An antibody Fv against a putative phage-related protein from Erwinia billingiae

A phenylalanine one residue from the end of the chain marked this site on the target, a putative phage-related protein from Erwinia billingiae. Nearby lay strands and loops bearing a mix of hydrophobic and charged side chains. Every structure and binding outcome here was predicted from modeled complexes, and none was measured.

Target sequence: MVFNDLERYRTKKIVEQFVELHRPPVSIRSLVDITYAIAGQTVELIEIRPSLGNKYSFAKIVYVRTKDVWMVYRTDSRANWRPYDVARTLEAALRMIGTDARECFFG

Starting Fv: VH: EVQLVESGGGVVQPGGSLRLSCVASGFTVSEYAMNWVRQAPGKGLEWVAFVLQDESEKYYAESVRGRFTISRDDSKNTVFLQMDSLRPEDTAIYYCAKGGGKRLIGPRFLLLAHWGQGTLVTVSS VL: QSALTQPASVSGSPGQSITISCTGTTSELSEDDYVSWYQQHPGKAPKAIIFDVSKRPSGISNRFSGSKFGNTASLTISGLQAEDEADYYCAALDSKHRTLFGGGTKVTVL

Folding the sequences together gives this model.
């Protein structure tokens, strides 16, 4: 299952705004930054380390079309995906990640 | 509970060397940014250096670059500051400070969340 | 010399609100929302009281609040108490990943 072109455009726009708002300070972006990827109906939020050449997915959001909900996942200490919460909209899922009430995403 | 205990301060002549140690307990030093911050007598705070989780990532204040080296020994949970070519302006209390979070993208990572008691370095001419 | 400018001293009476300013460059303050504040009582190590411009670490009273506009960050202490008498330092990042402190502000409670 994948997003159609309109869904992908809307998803990309919303995620890009979230990523821009939560980027590290300009002064350390050569050490660390964040980006995203969209594949199928999944959004991944990604930490990048430009000087080390590493990438690390720290949040995943999956649209479940049959229930019209967005499932939010966190990583555990072994880098496995674990359920975090469910949201009715992508904006609410991202707001939940940005608020980070349980200190699971930004630490 | 988080504790940081600095040692190795003392009196040294200009051009001399000292090695400061910071023994940590209650957390693993390799999981946080670890910092040295100094304060000259009657003066403000000056950040000196930090080392990130990847030990190859070390950063220094311009005033000490080339003279000081931050390092750590993960097996002893200890951070060091090797200070060479010391100058009178290096006279200060040197604090070890722990970063506030484990995620470099997080708002607490570079926060100086916990501080030791400090160790005094005096460089007398 | 300090890259971040703070007033040398600020005073107030118990119960009043005071504000401490911290002025830097565009790259230190305007472009980054990465400002922290530290409180230091005489003879003691500093203690973090504000991070990320306006957030409080656990255990810090909501009488401490932070803000930033342009090249100026501010720390406000409301309901001033005797125990607030201390030195206060702002901190930000420079363009080379290094922490910069302000020169410090001595707060006196009259």
């Amino acid at each position: 299952m994948v997003f159609n072109d309109l869904e992908r455009y809307r998803t990309k726009k919303i995620v890009e705004q979230f990523v821009e708002l939560h980027r590290p300070p300009v002064s350390i972006r050569s050490l660390v930054d964040i980006t995203y990827a969209i594949a199928g109906q999944t959004v991944e939020l990604i930490e990048i380390r430009p000087s080390l050449g590493n990438k690390y997915s720290f949040a995943k959001i999956v649209y479940v079309r049959t229930k019209d909900v967005w499932m939010v996942y966190r990583t555990d200490s072994r880098a496995n995906w674990r359920p975090y919460d469910v949201a009715r909209t992508l904006e609410a899922a991202l707001r939940m990640i940005g608020t980070d009430a349980r200190e699971c995403f930004f630490g | 509970e988080v504790q940081l205990v600095e040692s190795g301060g003392g009196v040294v002549q200009p051009g001399g060397s000292l090695r400061l140690s910071c023994v940590a307990s209650g957390f693993t030093v390799s999981e946080y940014a670890m910092n040295w911050v100094r304060q000259a007598p009657g003066k403000g705070l000056e950040w000196v250096a930090f080392v990130l989780q990847d030990e190859s990532e070390k950063y220094y204040a311009e005033s000490v670059r080339g003279r000081f080296t931050i390092s750590r020994d993960d097996s002893k949970n200890t951070v060091f500051l090797q200070m060479d070519s010391l100058r009178p302006e290096d006279t200060a209390i040197y604090y070890c400070a722990k970063g506030g979070g484990k995620r470099l993208i997080g708002p607490r990572f570079l926060l100086l969340a916990h501080w030791g008691q400090g160790t005094l370095v005096t460089v007398s001419s | 010399q300090s890259a971040l400018t703070q007033p040398a001293s600020v005073s107030g009476s118990p119960g009043q609100s005071i504000t401490i300013s911290c002025t830097g460059t565009t790259s230190e303050l305007s472009e980054d929302d990465y400002v922290s504040w530290y409180q230091q009582h005489p003879g003691k190590a500093p203690k973090a009281i504000i991070f990320d411009v306006s957030k409080r670490p656990s255990g810090i009273s909501n009488r401490f609040s932070g803000s930033k506009f342009g090249n100026t960050a501010s720390l406000t202490i409301s309901g001033l108490q005797a125990e607030d008498e201390a030195d206060y330092y702002c901190a930000a990042l420079d363009s080379k990943h290094r922490t910069l402190f302000g020169g410090g502000t001595k707060v006196t409670v009259l």

Numbering runs sequentially along each chain. Binder residues carry VH or VL, and unprefixed residues are the target's. At the start, CDR-H3 lay against F106, I34, E47 and F58, CDR-H2 reached R49, and VL met the stretch from P25 to L31. Each design was compared with the parent, the best design up to that point.

Design 1 made VL H97L in CDR-L3, where the histidine packed on I28 and L31 and hydrogen-bonded to S30 and the S27 backbone. Introducing it raised predicted binding, and it became the parent. Leucine kept the packing without the hydrogen bonds, and the pose shifted, bringing VH D54 to Y56 and VH E31 to S77. A nonpolar side chain probably suited the two aliphatic neighbors better.

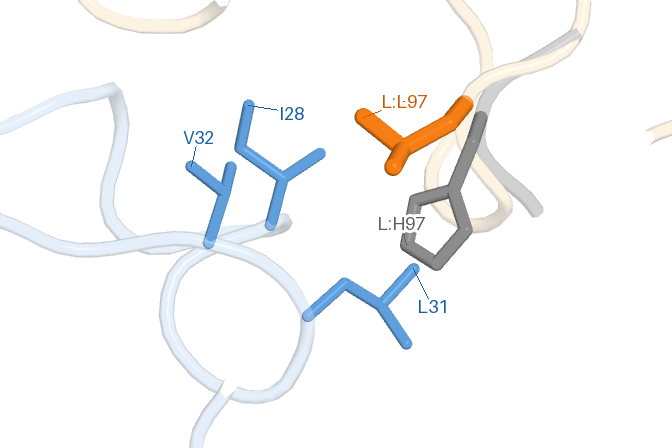
VL H97L beside I28, L31 and V32, with the old binder laid onto the new pose, the old side chain gray, the new one orange and target residues blue. These views use one predicted model apiece and draw its polar contacts as dashes; the description keeps to bonds found in a majority of the models.

Design 2 made VH E57D in CDR-H2. The glutamate packed on R49, formed a salt bridge with it and hydrogen-bonded to Y56. This mutation tended to worsen binding in the model. Aspartate kept the salt bridge and met L52, but lost the R49 packing and the Y56 bond, suggesting that reach mattered as well as charge.

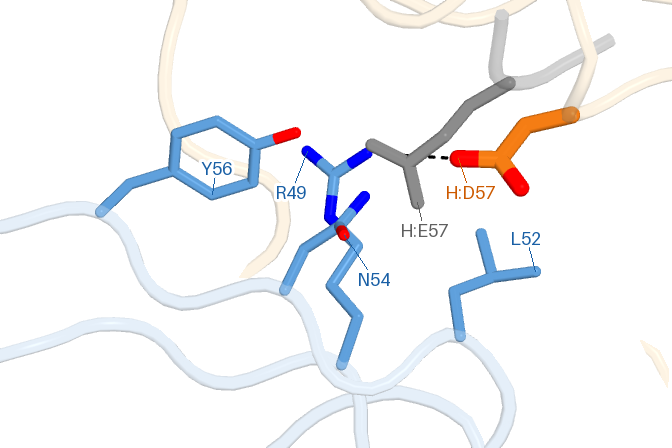
VH E57D with R49, L52, N54 and Y56.

Design 3 made VL E31D in CDR-L1, at a glutamate that only grazed P25 and S27. Predicted binding hardly changed, so the parent stayed. Aspartate still brushed P25, and this peripheral position apparently had little to lose.

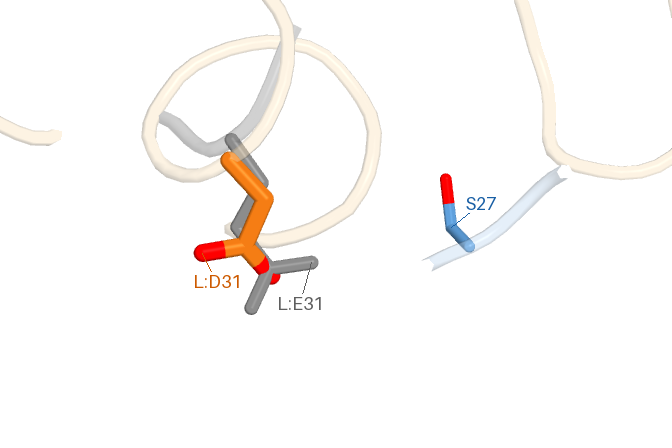
VL E31D near S27.

Design 4 paired VL D32N and VL Y34L, at two residues resting on P25. Introducing them left predicted binding intact, and neither was kept. Both replacements still packed on P25, which seemed to need neither the charge nor the ring.

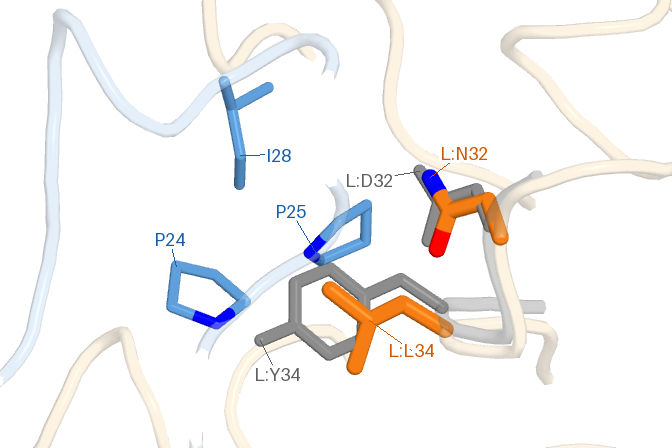
VL Y34L and VL D32N with P24, P25 and I28.

Design 5 paired VL Y34T, at the tyrosine on P25, with VL D94L, at an aspartate grazing I28. Together they sharply worsened modeled binding. Neither new residue held a steady contact, and VH D54 lost Y56. The cost could not be assigned to one mutation.

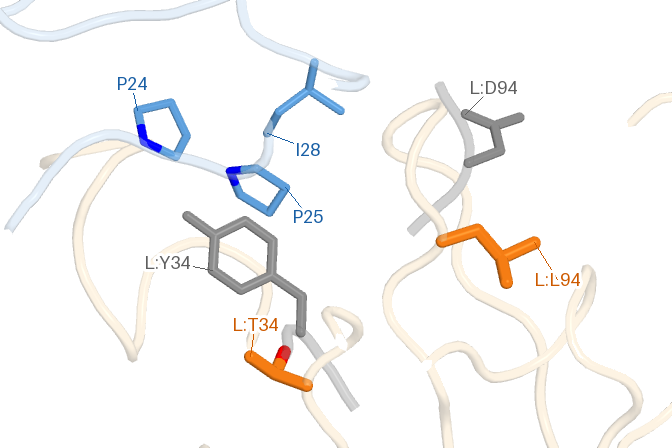
VL Y34T and VL D94L with P24, P25 and I28.

Design 6 combined VH D54G, VH G101E and VL S27N. The aspartate packed on and hydrogen-bonded to Y56, the glycine skimmed F106 and G107, and the serine just reached the target's S27. The set hurt predicted binding badly. No reliable pose emerged, so losing the Y56 bond or placing an acid near the target's C-terminus remained only possible causes.

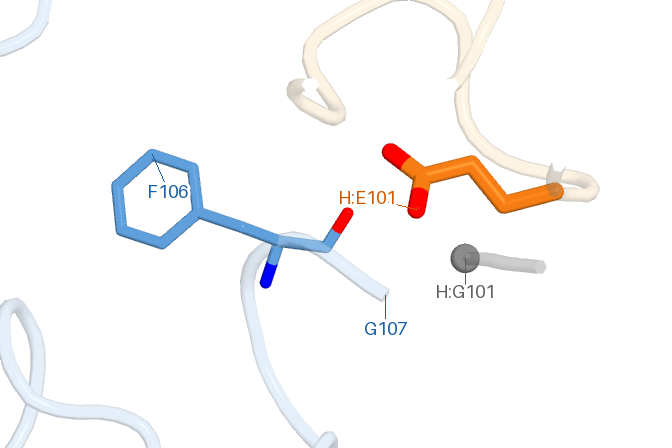
VH G101E near F106 and G107.

Design 7 combined VH R108Y, VL Y34P and VL L93F. The arginine formed a salt bridge with E103, the tyrosine lay on P25, and the leucine grazed I28. Introducing all three raised predicted binding, giving a new parent. VH Y108 packed on F106 and G107, and VL F93 covered P25 and I28, while VL P34 barely reached P25. The new aromatic packing may have outweighed the lost salt bridge, though no mutation was tested alone.

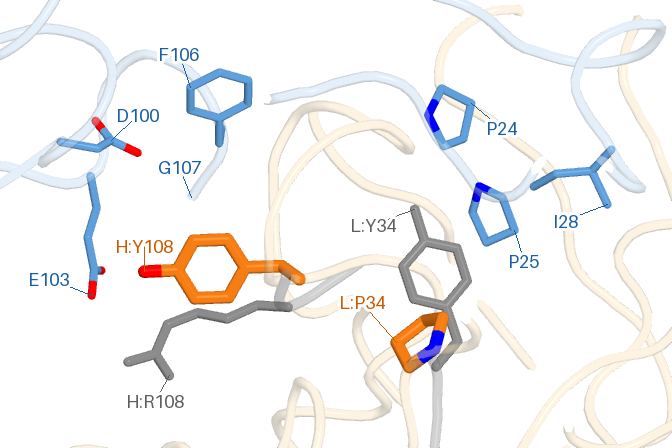
VH R108Y and VL Y34P with P25, I28, E103, F106 and G107.

Design 8 paired VH P107I, at a proline packed on F106, with VL P34I, at the proline skimming P25. Modeled binding became much worse. VH I107 made no steady contact, VL I34 only brushed P25, and VH I105 lost its backbone hydrogen bond to E47. One or both prolines may have held a loop in shape.

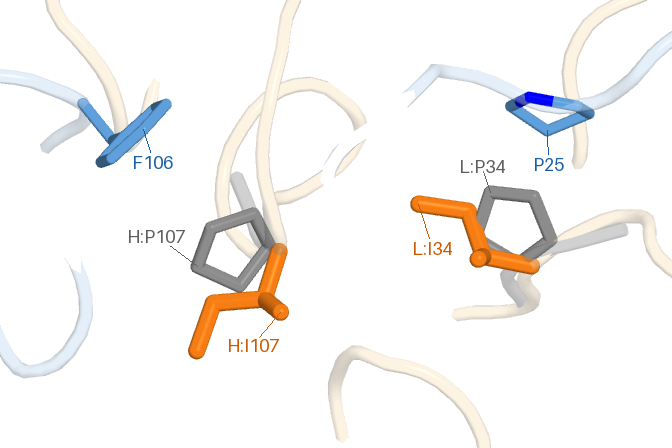
VL P34I and VH P107I with P25 and F106.

Design 9 made VH K102I, VH I105N and VH F109L, all in CDR-H3. The lysine hydrogen-bonded to the backbones of E103 and F106, the isoleucine sat among I34, E47, F58 and F106, and the phenylalanine touched I28. These mutations greatly hurt predicted binding. VH I102 lost the hydrogen bonds and VH L109 lost I28. VH N105 bonded to the H22 backbone but left F58 and F106, plausibly because an amide suited that largely hydrophobic pocket poorly. Any of the three could have contributed.

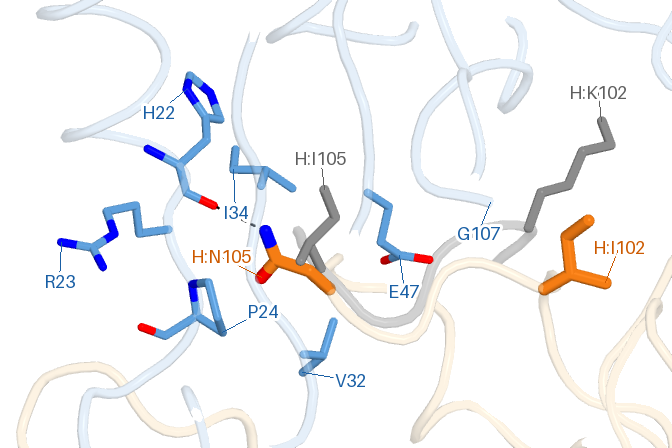
VH I105N and VH K102I with H22, P24, I34, E47 and G107.

Design 10 made VH Q53S, at a CDR-H2 glutamine with no lasting target contact. Introducing it left predicted binding about level, and it was not kept. Serine also stayed clear of the target.

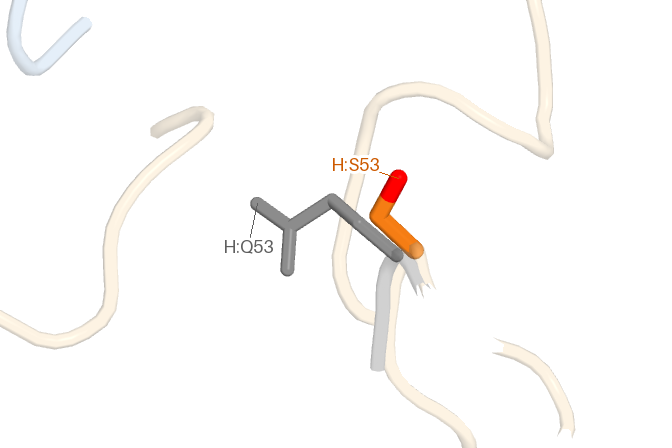
VH Q53S, with no target residue close enough to draw.

Design 11 made VH A113D, at a CDR-H3 alanine away from the interface. It tended to leave modeled binding alone, and the parent stood. The aspartate made no steady contact either.

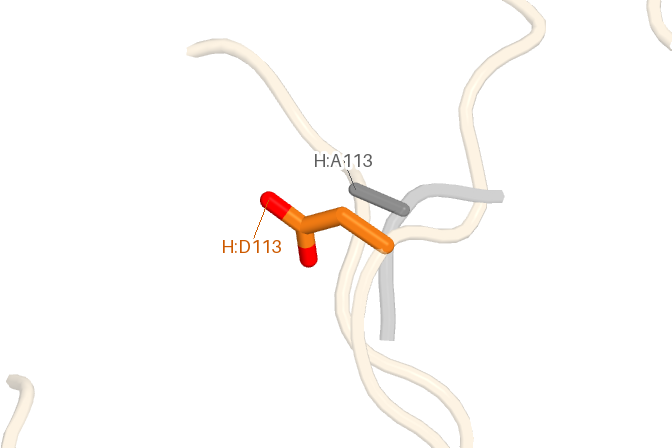
VH A113D, with no target residue in range.

Design 12 combined VH E31K, VH G101S and VL D94L. The glutamate packed on S77, the glycine skimmed F106 and G107, and the aspartate grazed I28. Predicted binding suffered severely, and the model found no dependable pose. VL D94L and a substitution at VH G101 had each appeared in an earlier large loss, which made both suspect without isolating either.

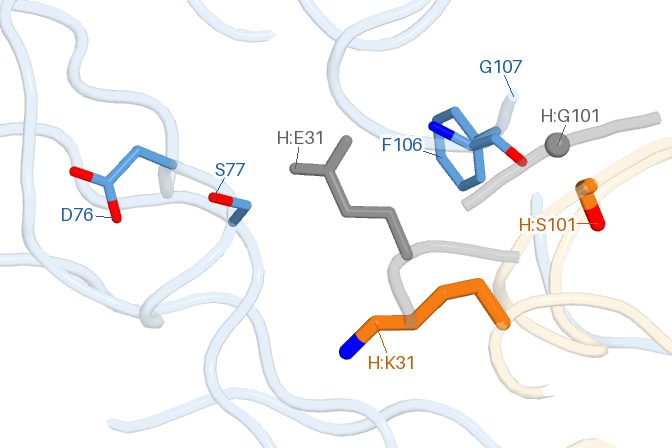
VH G101S and VH E31K with D76, S77, F106 and G107.

Design 13 paired VH D54Y, at the aspartate bonded to Y56, with VL L97Y, at the leucine on I28 and L31. Introducing them lowered predicted binding steeply. VL Y97 kept the packing and bonded to S30, but VH Y54 barely met Y56, and VH E57 lost its salt bridge to R49. The larger residue may have displaced CDR-H2, although the VL mutation could have shared the blame.

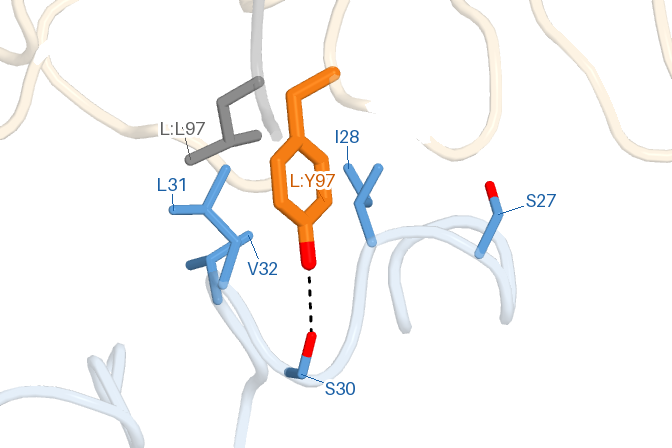
VL L97Y with S27, I28, S30, L31 and V32.

Design 14 paired VH I105F, in the pocket of I34, E47, F58 and F106, with VL L97F, on I28 and L31. The pair made modeled binding far worse. The rings reached further, VH F105 to P24 and VL F97 to V32, but backbone hydrogen bonds from VH position 105 to E47 and from VH R103 to F106 disappeared. The added bulk probably pushed CDR-H3 out of place.

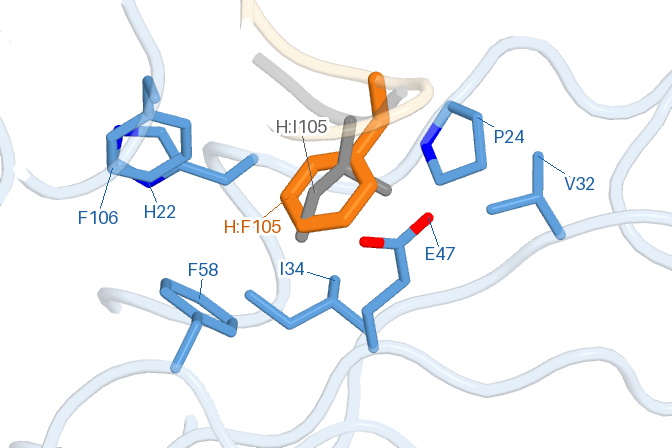
VH I105F with P24, V32, I34, E47, F58 and F106.

Design 15 combined VH G101S, beside F106 and G107, VH I105F, in the same pocket, and VL V53T, at a valine with no steady contact. It hurt predicted binding greatly. VH S101 bonded to the F106 backbone, but the same backbone bonds vanished as in design 14, and VH Y108 left F106. The repeat pointed toward VH I105F, though VH G101S had also accompanied a large loss.

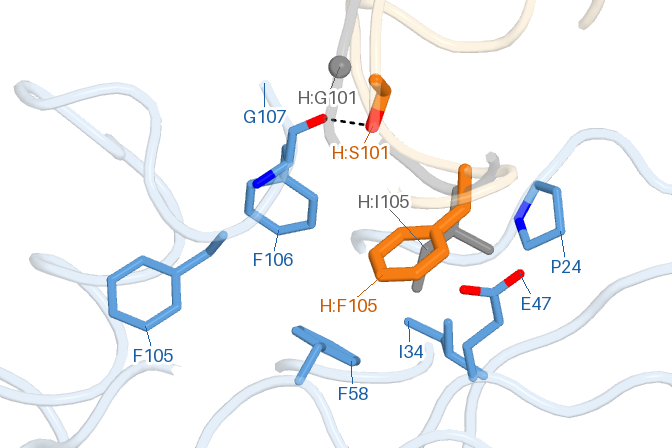
VH I105F and VH G101S with I34, E47, F58, F106 and G107.

Design 16 paired VH A33I in CDR-H1 with VH A113D, at two alanines lacking steady target contacts. Introducing them raised predicted binding, and both were kept. Neither new residue engaged the target, but VH E57 gained packing on Y56 and VL L97 on V32, while a few other contacts lapsed. Since VH A113D alone had changed little, VH A33I probably mattered, alone or with it. The contacts did not explain how.

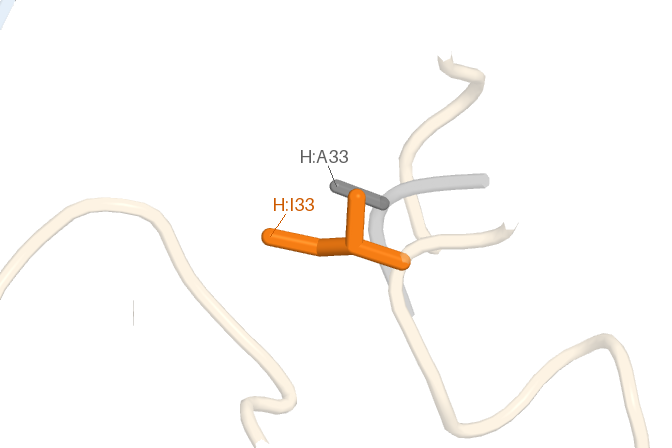
VH A33I, with no target residue near enough to show.

Design 16 was the best overall, carrying VH A33I, R108Y and A113D and VL Y34P, L93F and H97L. Its modeled interface was confident, and its predicted binding far exceeded that of the start.

Final Fv: VH: EVQLVESGGGVVQPGGSLRLSCVASGFTVSEYIMNWVRQAPGKGLEWVAFVLQDESEKYYAESVRGRFTISRDDSKNTVFLQMDSLRPEDTAIYYCAKGGGKRLIGPYFLLLDHWGQGTLVTVSS VL: QSALTQPASVSGSPGQSITISCTGTTSELSEDDPVSWYQQHPGKAPKAIIFDVSKRPSGISNRFSGSKFGNTASLTISGLQAEDEADYYCAAFDSKLRTLFGGGTKVTVL

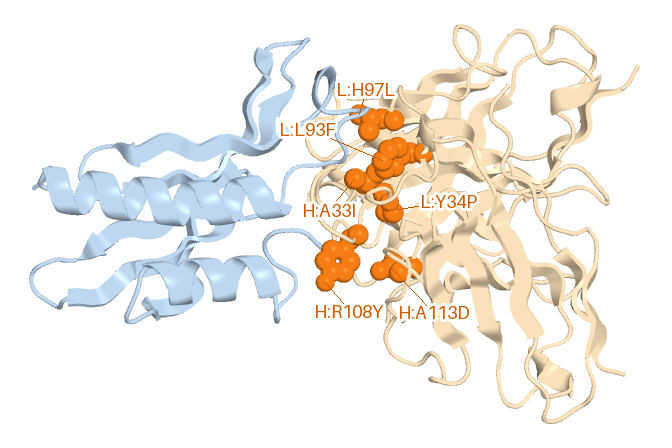
The final complex, with the target pale blue, the binder pale orange and side chains that differ from the start as orange spheres.

The predictions favored a CDR-H3 fitted around F106. That meant isoleucine at VH 105 against I34 and F58, VH R103 paired with E47, VH K102 bonded to the target backbone, VH L104 on V32 and R49, and VH P107 and Y108 on F106. In CDR-H2 they favored glutamate at VH 57, long enough to engage both R49 and Y56, with aspartate at VH 54 bonded to Y56. The patch of P25, I28 and L31 was best met by nonpolar side chains, leucine at VL 97 and phenylalanine at VL 93.

The predictions argued against shortening VH E57. With less certainty, since these mutations came in groups, they also disfavored a polar or aromatic residue at VH 105, phenylalanine or tyrosine at VL 97, and replacing VH D54, VH G101, VH P107 or VL D94. Extra contacts did not make up for a modeled CDR-H3 that had lost its backbone pairing with the target.